Target, an S-protein homolog from Brassica: MNRLIAFMFISAMFFGLNEACKKNIVMISNQLYSSRGNLLIECSDNKGKFSSNLLSFDASPFIISFSDYRWPKETRWDCTISHGENNKFYYDLQVYHANFQRCGQFRSWIAKDDGIWFTESYEDPAGFVLPWKTRT

Starting nanobody (numbered sequentially, as is the target): QVQLVESGGALVQPGGSLRLSCAASGRTSDIDFMRWYRQAPGKEREWVAYIDTIHGGTLYEDSVKGRFTISRDDARNTVYLQMNSLKPEDTAVYYCAAEIAGDGGSKIYWGQGTQVTVSS

Here is the predicted structure of the unmutated complex.
């Protein structure tokens, strides 16, 4: 009994370590309630992977699903998020960074009329973190 | 390869409730996200609800928040949409979609749809 329980526990720990390397998610949502305009999202990682979308108001969020690179390589995702006439409102934003492999990370960035809001949890609330910049 | 089969669409009265099912088969362990969409006659298909099968979170479009609930039964490889306080504007064909995210881009698999009609 104890050997079976120990084996199941060890297998669960090993399986849990593998489960701890679940994909990471960066999520970007369009909550531009005043304009109801589109959100232009252009993202790249530190190895040239590229992902982009023209995200409609209140659409299903834009999602980047990925695994961190193994040490000694860092993982970095950077996005330009733009909206408004001629994309005049924007931010160049590092949406994710890890110095070594992490698993199951969640980053939610929310574009609102006043700026960018952020949370690391599906549960509310997100917090305001950055005001929009304006192109000159 | 993933196949999706929706069921549970029916005619219901306003204020009523209905539960849709989306049974997945094939390589279901690779599914990252499940979504419900709907398409009313003469309208574009719109997103309704989302579930992250990796992290377990859910999201809803504004018009259904508080009324609809997406959930998952891992043992049955089935996703549900519980629809409460139904309104005539909820009348649509409801589609289930599964997304497998990968380095070469996402693959999206669609079901055939199930009709929901909300009418007196």
């Amino acid at each position: 009994m104890n050997r079976l329980i120990a084996f199941m526990f060890i297998s669960a720990m090993f399986f849990g370590l593998n489960e701890a390397c679940k994909k990471n998610i960066v999520m970007i949502s369009n909550q531009l309630y005043s304009s109801r305009g589109n959100l232009l999202i252009e993202c790249s990682d530190n190895k040239g992977k590229f992902s982009s979308n023209l995200l409609s108001f209140d659409a299903s969020p834009f999602i980047i699903s990925f695994s961190d690179y193994r040490w000694p390589k860092e993982t970095r995702w950077d996005c330009t998020i733009s909206h408004g006439e001629n994309n005049k409102f924007y931010y160049d934003l590092q949406v994710y960074h890890a110095n070594f492999q992490r698993c199951g990370q969640f980053r939610s960035w929310i574009a609102k009329d006043d700026g960018i809001w952020f949370t690391e949890s599906y549960e509310d609330p997100a917090g305001f973190v950055l005001p929009w910049k304006t192109r000159t | 390869q993933v196949q999706l089969v929706e069921s549970g669409g029916a005619l219901v009265q306003p204020g009523g409730s209905l539960r849709l099912s989306c049974a997945a088969s094939g390589r279901t362990s690779d599914i990252d996200f499940m979504r419900w969409y709907r398409q009313a006659p003469g309208k574009e298909r719109e997103w309704v609800a989302y579930i992250d099968t990796i992290h377990g979170g859910t999201l809803y479009e504004d018009s259904v928040k508080g009324r609809f609930t997406i959930s998952r039964d891992d043992a049955r490889n089935t996703v549900y949409l519980q629809m409460n306080s139904l309104k005539p504007e909820d009348t649509a064909v409801y589609y289930c979609a599964a997304e497998i995210a990968g380095d070469g881009g996402s693959k999206i698999y669609w079901g055939q749809g199930t009709q929901v009609t909300v009418s007196s």

All structures and binding outcomes below were computed, and none was measured in an experiment.

## Mutant 1: p.Arg35Val

The CDR1 change p.Arg35Val was predicted to be damaging. Binder Arg35 had hydrogen-bonded to target Ser60, whereas valine could only rest against it. Binder Tyr37 picked up a hydrogen bond to that serine, but some packing on target Ser65 and Pro61 was lost. Position 35 probably needed a polar side chain long enough to reach the serine.

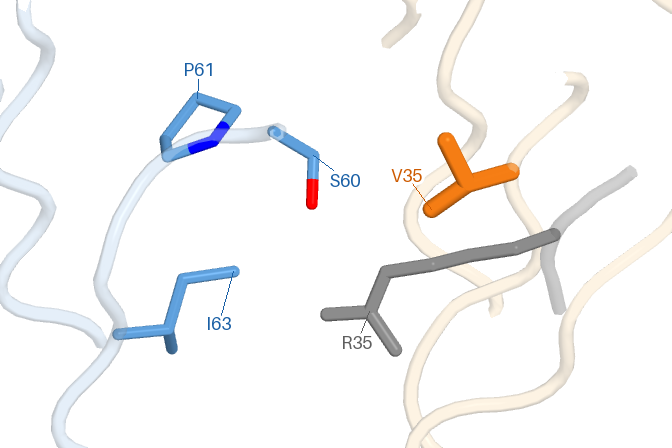
The site of p.Arg35Val, with the old side chain in gray, the new one in orange and target Ser60, Pro61 and Ile63 in blue. Only one of the repeated predictions is pictured each time, with dashes for its possible hydrogen bonds; some don't hold up in repeat predictions, and the text doesn't count them.

## Mutant 2: p.His55Leu, p.Thr58Phe, p.Asp103Tyr

Combining p.His55Leu, p.Thr58Phe and p.Asp103Tyr gave a mutant predicted to bind worse. In CDR2, Leu55 lay against target Ile25 and Phe106 but could not reproduce histidine's hydrogen bonds to the backbone of target Lys23 and Gly104. Binder Phe58, like the threonine before it, only grazed target Tyr122. In CDR3, Tyr103 traded a salt bridge with target Lys49 for packing on Lys49 and Trp77. Either polar loss could have mattered, but the changes were not tested separately.

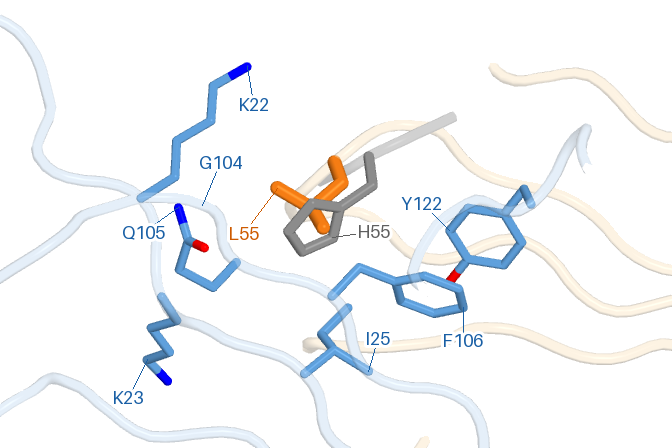
The p.His55Leu change among target Lys22, Lys23, Ile25, Gly104 and Phe106.

## Mutant 3: p.Phe33Met

With p.Phe33Met in CDR1, the nanobody was predicted to bind worse. The phenylalanine ring had spanned target Ile25, Ile63 and Ser65, and methionine reached only Ile63. A broad, rigid ring seemed to cover these largely hydrophobic strand residues better than a slender, flexible chain.

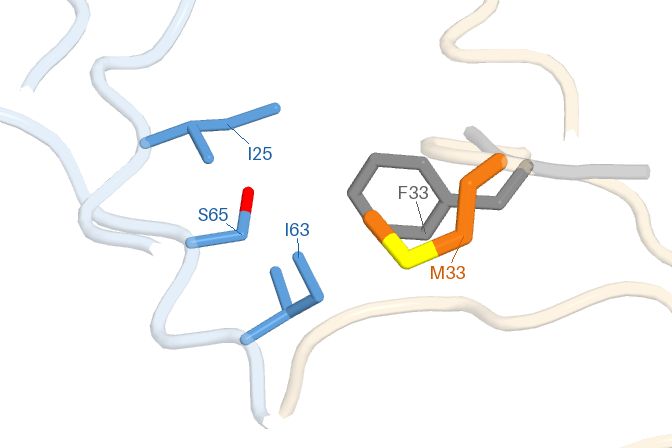
Target Ile25, Ile63 and Ser65 around p.Phe33Met.

## Mutant 4: p.His55Arg

The CDR2 change p.His55Arg was predicted to be advantageous, and this mutant became the parent sequence. Arginine preserved the hydrogen bonds to the backbone of target Lys23 and Gly104 and the contact with Ile25, while extending to target Phe106 and Tyr122. Its guanidinium group can donate hydrogen bonds to backbone carbonyls and lie against aromatic rings, a combination that plausibly explained the gain.

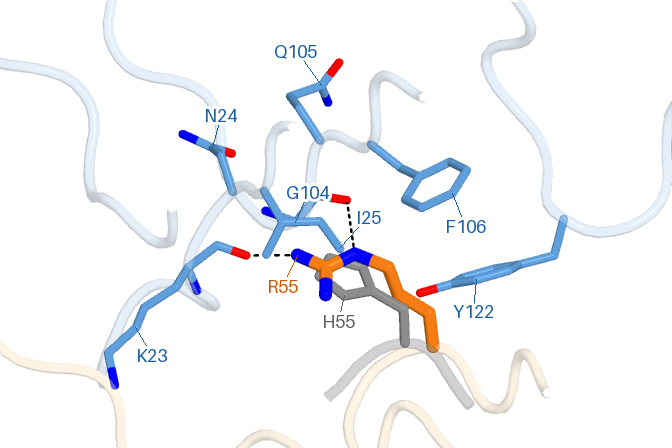
The p.His55Arg change beside target Lys23, Ile25, Gly104, Phe106 and Tyr122.

## Mutant 5: p.Asp32Tyr

Introducing p.Asp32Tyr into CDR1 was predicted to be severely damaging. Binder Asp32 had formed a salt bridge with target Lys23. Tyrosine leaned on that lysine and hydrogen-bonded to its backbone, but offered no negative charge. The backbone of binder Ala101 also lost its hydrogen bond to the lysine, suggesting that the bulky ring had disturbed its surroundings.

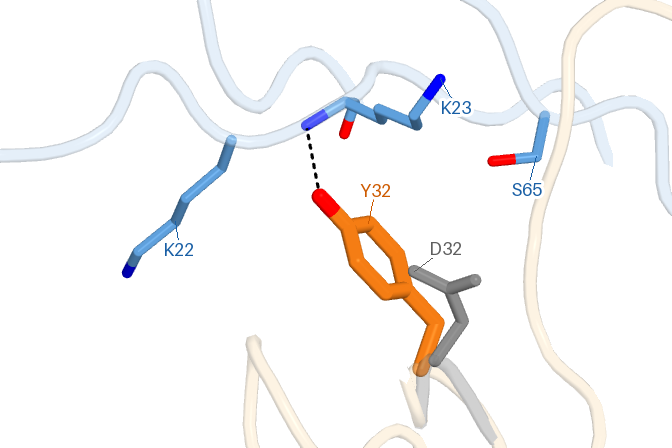
Target Lys22, Lys23 and Ser65 near p.Asp32Tyr.

## Mutant 6: p.Arg35Gln, p.Thr53Val, p.Gly104Thr

The mutant carrying p.Arg35Gln, p.Thr53Val and p.Gly104Thr was predicted to bind better, and all three changes entered the parent sequence. In CDR1, Gln35 kept the hydrogen bond to target Ser60. Position 53 in CDR2 had no lasting contact before or after, and Thr104 in CDR3 gained only a light touch on target Phe50 and Ser51. Nearby, binder Gly102 formed a main-chain hydrogen bond with target Ser65, and binder Asp103 settled against target Lys49. A better-seated CDR3 was one possible explanation, though no single change could be credited.

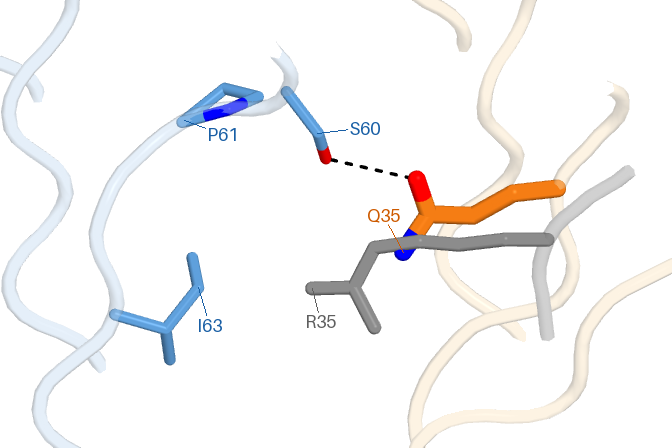
The p.Arg35Gln change facing target Ser60, Pro61 and Ile63.

## Mutant 7: p.Asp32Tyr

Repeated on the updated parent sequence, p.Asp32Tyr was predicted to bind worse. Here binder Asp32 had only brushed target Lys23, so a broken salt bridge could not be the whole explanation. Tyrosine again contacted the lysine, while backbone hydrogen bonds from binder Ala101 to target Lys23 and from binder Gly102 to target Ser65 disappeared. The ring may have made its contacts at the expense of CDR3.

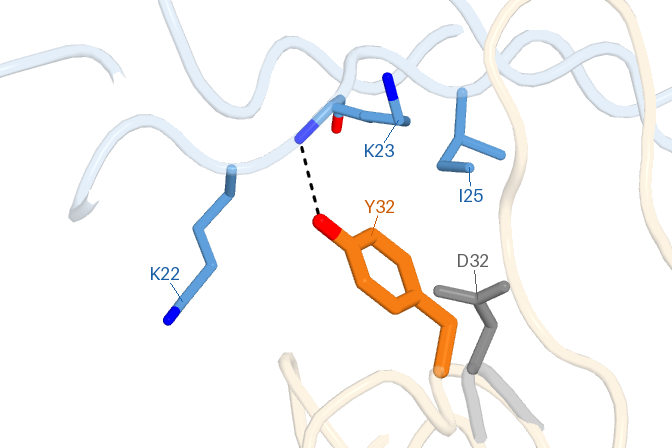
The p.Asp32Tyr change with target Lys22, Lys23 and Ile25.

## Mutant 8: p.Asp103Pro

In CDR3, p.Asp103Pro was predicted to be tolerated, with no clear gain, and was not carried forward. Proline retained the packing on target Lys49 and Trp77 but gave up the salt bridge to Lys49 and a main-chain hydrogen bond with target Ser65. Those polar contacts were apparently dispensable, or were offset by new packing between binder Thr104 and target Lys49.

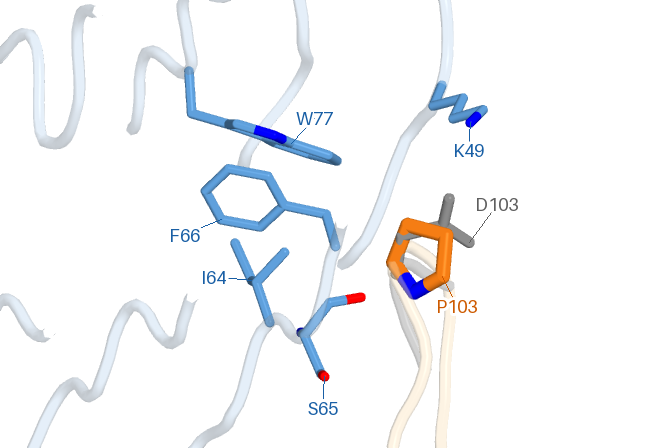
Target Lys49, Ser65 and Trp77 around p.Asp103Pro.

## Mutant 9: p.Phe33Leu, p.Arg55Ser, p.Leu59Val

Together, p.Phe33Leu, p.Arg55Ser and p.Leu59Val were predicted to be highly damaging. The mutant could not be placed reliably on the target, so its contacts were unknown. In the parent sequence, these CDR1 and CDR2 residues had collectively covered target Ile25, Met27, Pro61, Ile63, Phe106 and Tyr122. Shrinking all three probably removed too much hydrophobic packing.

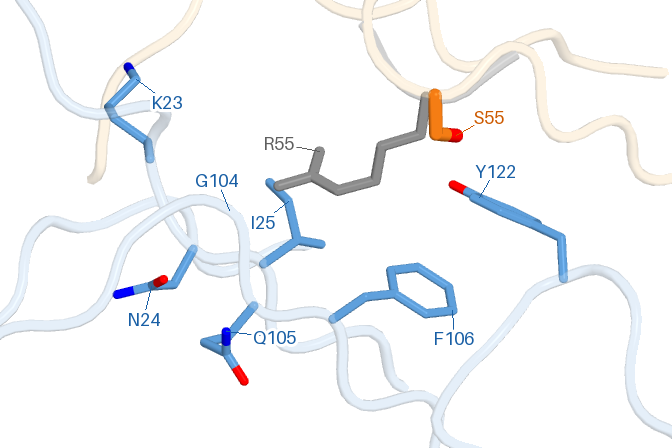
The p.Arg55Ser change, with the mutant superimposed on the parent's pose, near target Lys23, Ile25, Phe106 and Tyr122.

## Mutant 10: p.Asp32Ala

The p.Asp32Ala mutant was predicted to bind worse. Alanine lost this CDR1 position's faint contact with target Lys23, and the backbone hydrogen bond from binder Ala101 to that lysine vanished too. Since both a small and a large replacement had fared poorly, bulk alone was an unlikely cause. Aspartate's charge may have helped to position the lysine.

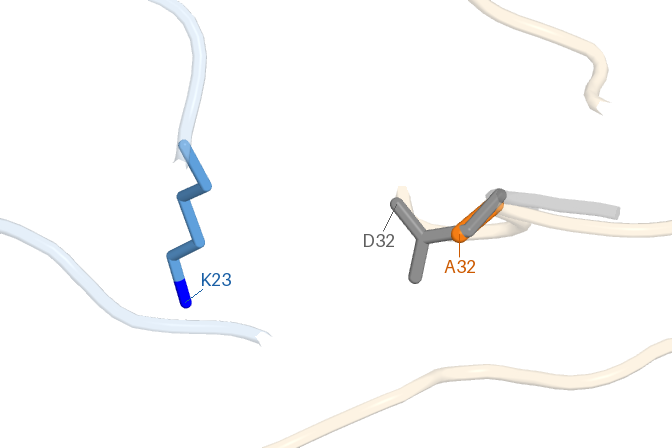
The p.Asp32Ala change next to target Lys23.

## Mutant 11: p.Gly57Arg

Far worse binding was predicted for p.Gly57Arg in CDR2. Binder Gly57 had sat just within reach of target Tyr122, and no dependable arrangement of the complex emerged with arginine. That slight contact did not explain so large an effect. There may have been no room for a long side chain, or the loop may have needed backbone angles that favor glycine.

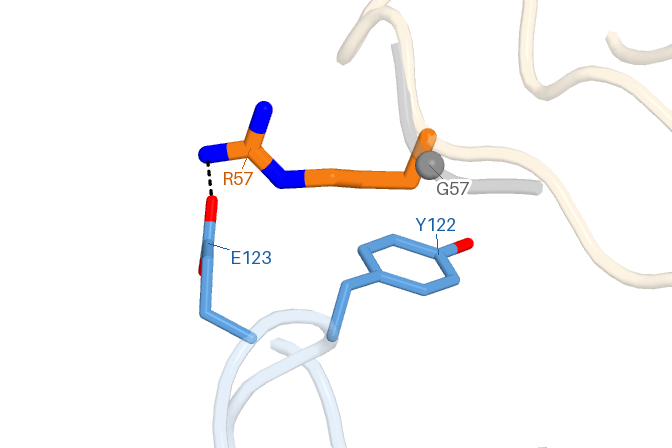
Target Tyr122 and Glu123 beside p.Gly57Arg.

## Mutant 12: p.Gly105Ser

The CDR3 change p.Gly105Ser was predicted to be neutral, and the parent sequence was retained. Glycine had skimmed target Ser51, while serine made no persistent contact. This position appeared to lie at the edge of the interface, where a small polar side chain mattered little.

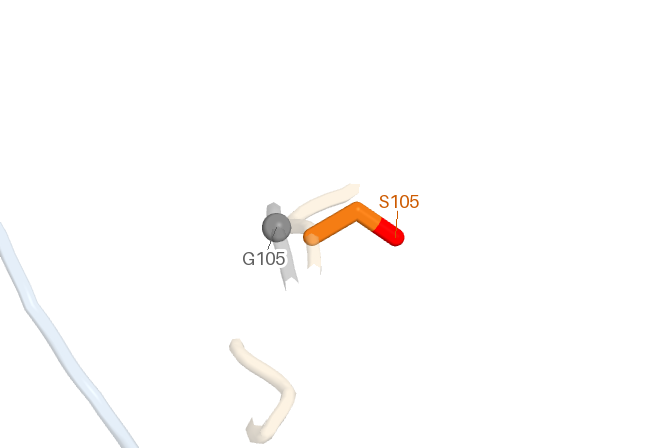
The p.Gly105Ser change, with no target residue near enough to be drawn.

## Mutant 13: p.Arg55His

The reversion p.Arg55His was predicted to be damaging. Histidine still hydrogen-bonded to the backbone of target Lys23 and touched Ile25, but it lay against target Gly104 instead of Phe106 and Tyr122. This mirrored mutant 4 and supported the inference that arginine's advantage came from reaching the aromatic residues.

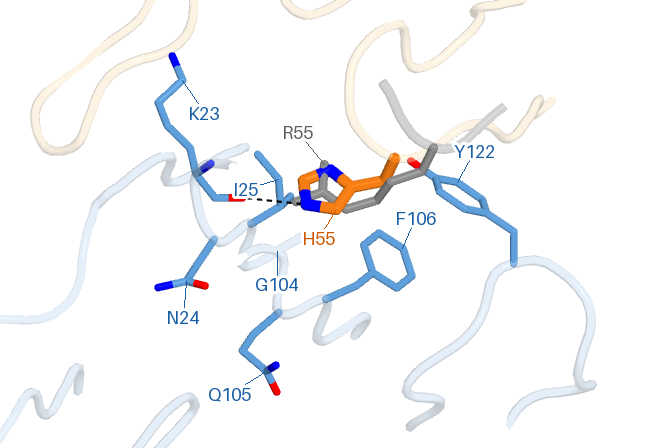
The p.Arg55His change among target Lys23, Ile25, Gly104, Phe106 and Tyr122.

## Mutant 14: p.Ala101Gln

With p.Ala101Gln in CDR3, the nanobody was predicted to bind much worse. Glutamine kept the backbone hydrogen bond to target Lys23 and added contact with target Ser65. However, binder Gly102 lost its main-chain bond to that serine, and binder Asp103 no longer packed against target Lys49. The longer side chain may have pushed the loop away from the target strand.

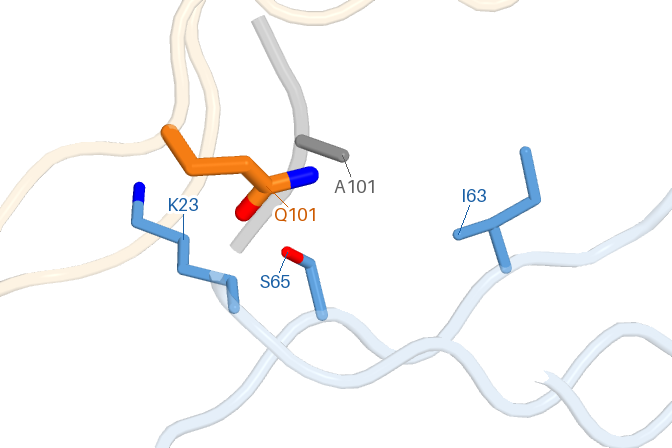
Target Lys23, Ile63 and Ser65 around p.Ala101Gln.

## Mutant 15: p.Tyr50Ile

The CDR2 mutant p.Tyr50Ile was predicted to bind better and became the parent sequence. Tyrosine had lain against target Met27, Pro61 and Tyr122, whereas isoleucine made only glancing contact with target Ser60 and Ile63. Its own contacts therefore did not account for the gain. Binder Phe33 now reached target Met27 and framework Trp47 reached target Pro61, so the smaller residue may have let its neighbors fit more closely. Binder Ala101 lost its hydrogen bond to target Lys23, which suggested that this bond was not essential.

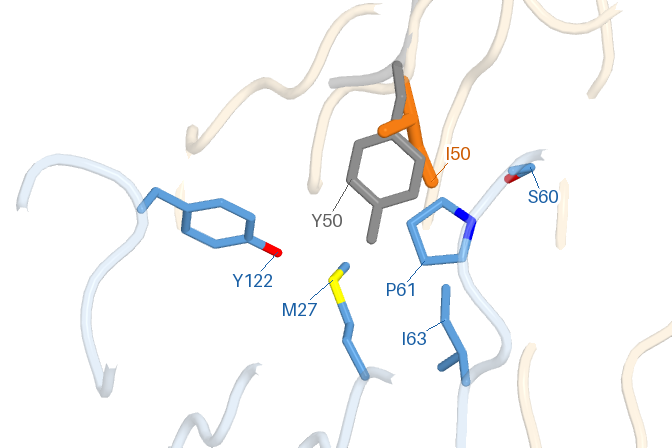
The p.Tyr50Ile change with target Met27, Ser60, Pro61, Ile63 and Tyr122.

## Mutant 16: p.Arg55Ile, p.Gly57Arg, p.Asp103Glu

The combination of p.Arg55Ile, p.Gly57Arg and p.Asp103Glu was predicted to be severely damaging, and it yielded no trustworthy model of the complex. Isoleucine lacked arginine's means of hydrogen-bonding to the backbone of target Lys23, while glutamate kept the charge that had paired with target Lys49. Because p.Gly57Arg had been very harmful alone, it may have sufficed here, leaving the effects of the other two unresolved.

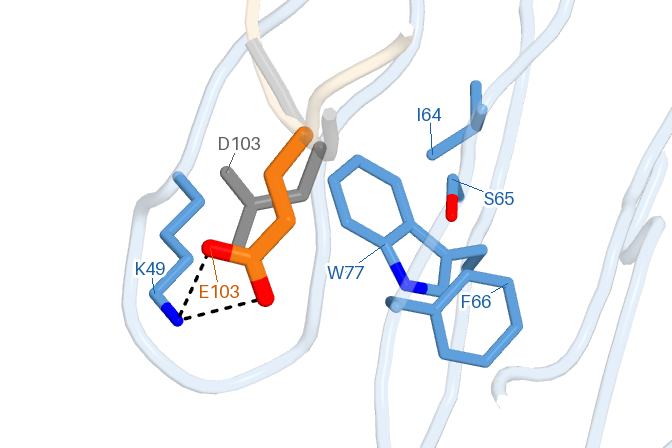
The p.Asp103Glu change near target Lys49, Ser65 and Trp77.

## Mutant 17: p.Gln35Arg

Restoring the starting CDR1 residue with p.Gln35Arg was predicted to leave binding about the same, and the parent sequence kept glutamine. Both side chains hydrogen-bonded to target Ser60. Elsewhere, binder Asp32 regained its salt bridge with target Lys23, while binder Phe33 and Trp47 lost their recently acquired contacts. Taken with the valine result, this suggested that hydrogen bonding mattered more than charge at position 35.

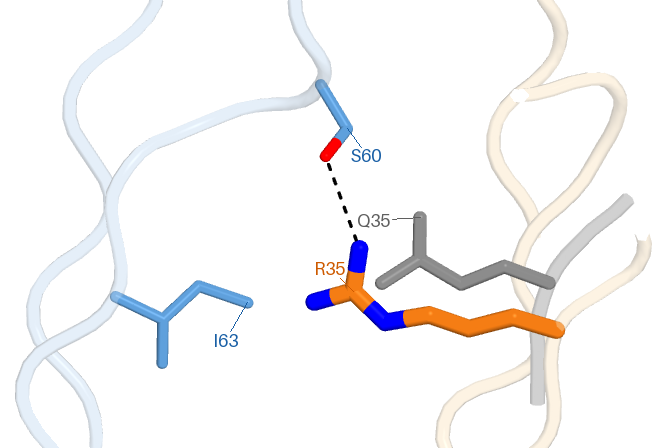
Target Ser60 and Ile63 beside p.Gln35Arg.

## The final design

The best design was mutant 15, which carried p.Arg35Gln, p.Tyr50Ile, p.Thr53Val, p.His55Arg and p.Gly104Thr. It was predicted to bind far better than the starting nanobody, and its interface was modelled with confidence.

Final sequence: QVQLVESGGALVQPGGSLRLSCAASGRTSDIDFMQWYRQAPGKEREWVAIIDVIRGGTLYEDSVKGRFTISRDDARNTVYLQMNSLKPEDTAVYYCAAEIAGDTGSKIYWGQGTQVTVSS

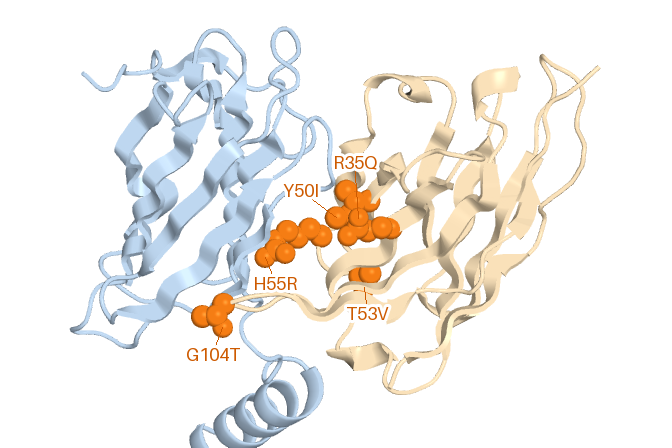
The whole final complex, with the target in pale blue, the binder in pale orange and the side chains that differ from the start as orange spheres.

## What the predictions favored

The predictions favored a binder that covered the hydrophobic surface formed by target Ile25, Met27, Pro61, Ile63 and Tyr122. An aromatic ring at binder position 33, framework Trp47 and CDR2 Leu59 supplied much of that cover, and isoleucine suited position 50 better than tyrosine. At binder position 55, arginine was the best residue tried, combining a hydrogen bond to the target backbone with the length to reach target Tyr122, which binder Asp52 also engaged.

Around that core, the preferred binder had a long hydrogen-bonding residue, glutamine or arginine, at position 35 facing target Ser60, and aspartate at position 32 near target Lys23. Its CDR3 ran along target Ser65 backbone to backbone, with a small alanine at position 101. Binder position 103 rested on target Lys49 and Trp77 and accepted either aspartate or proline.

The changes to avoid, on these predictions, were long side chains in place of binder Gly57 or Ala101, tyrosine or alanine at 32, methionine at 33, valine at 35, and shrinking positions 33, 55 and 59 together.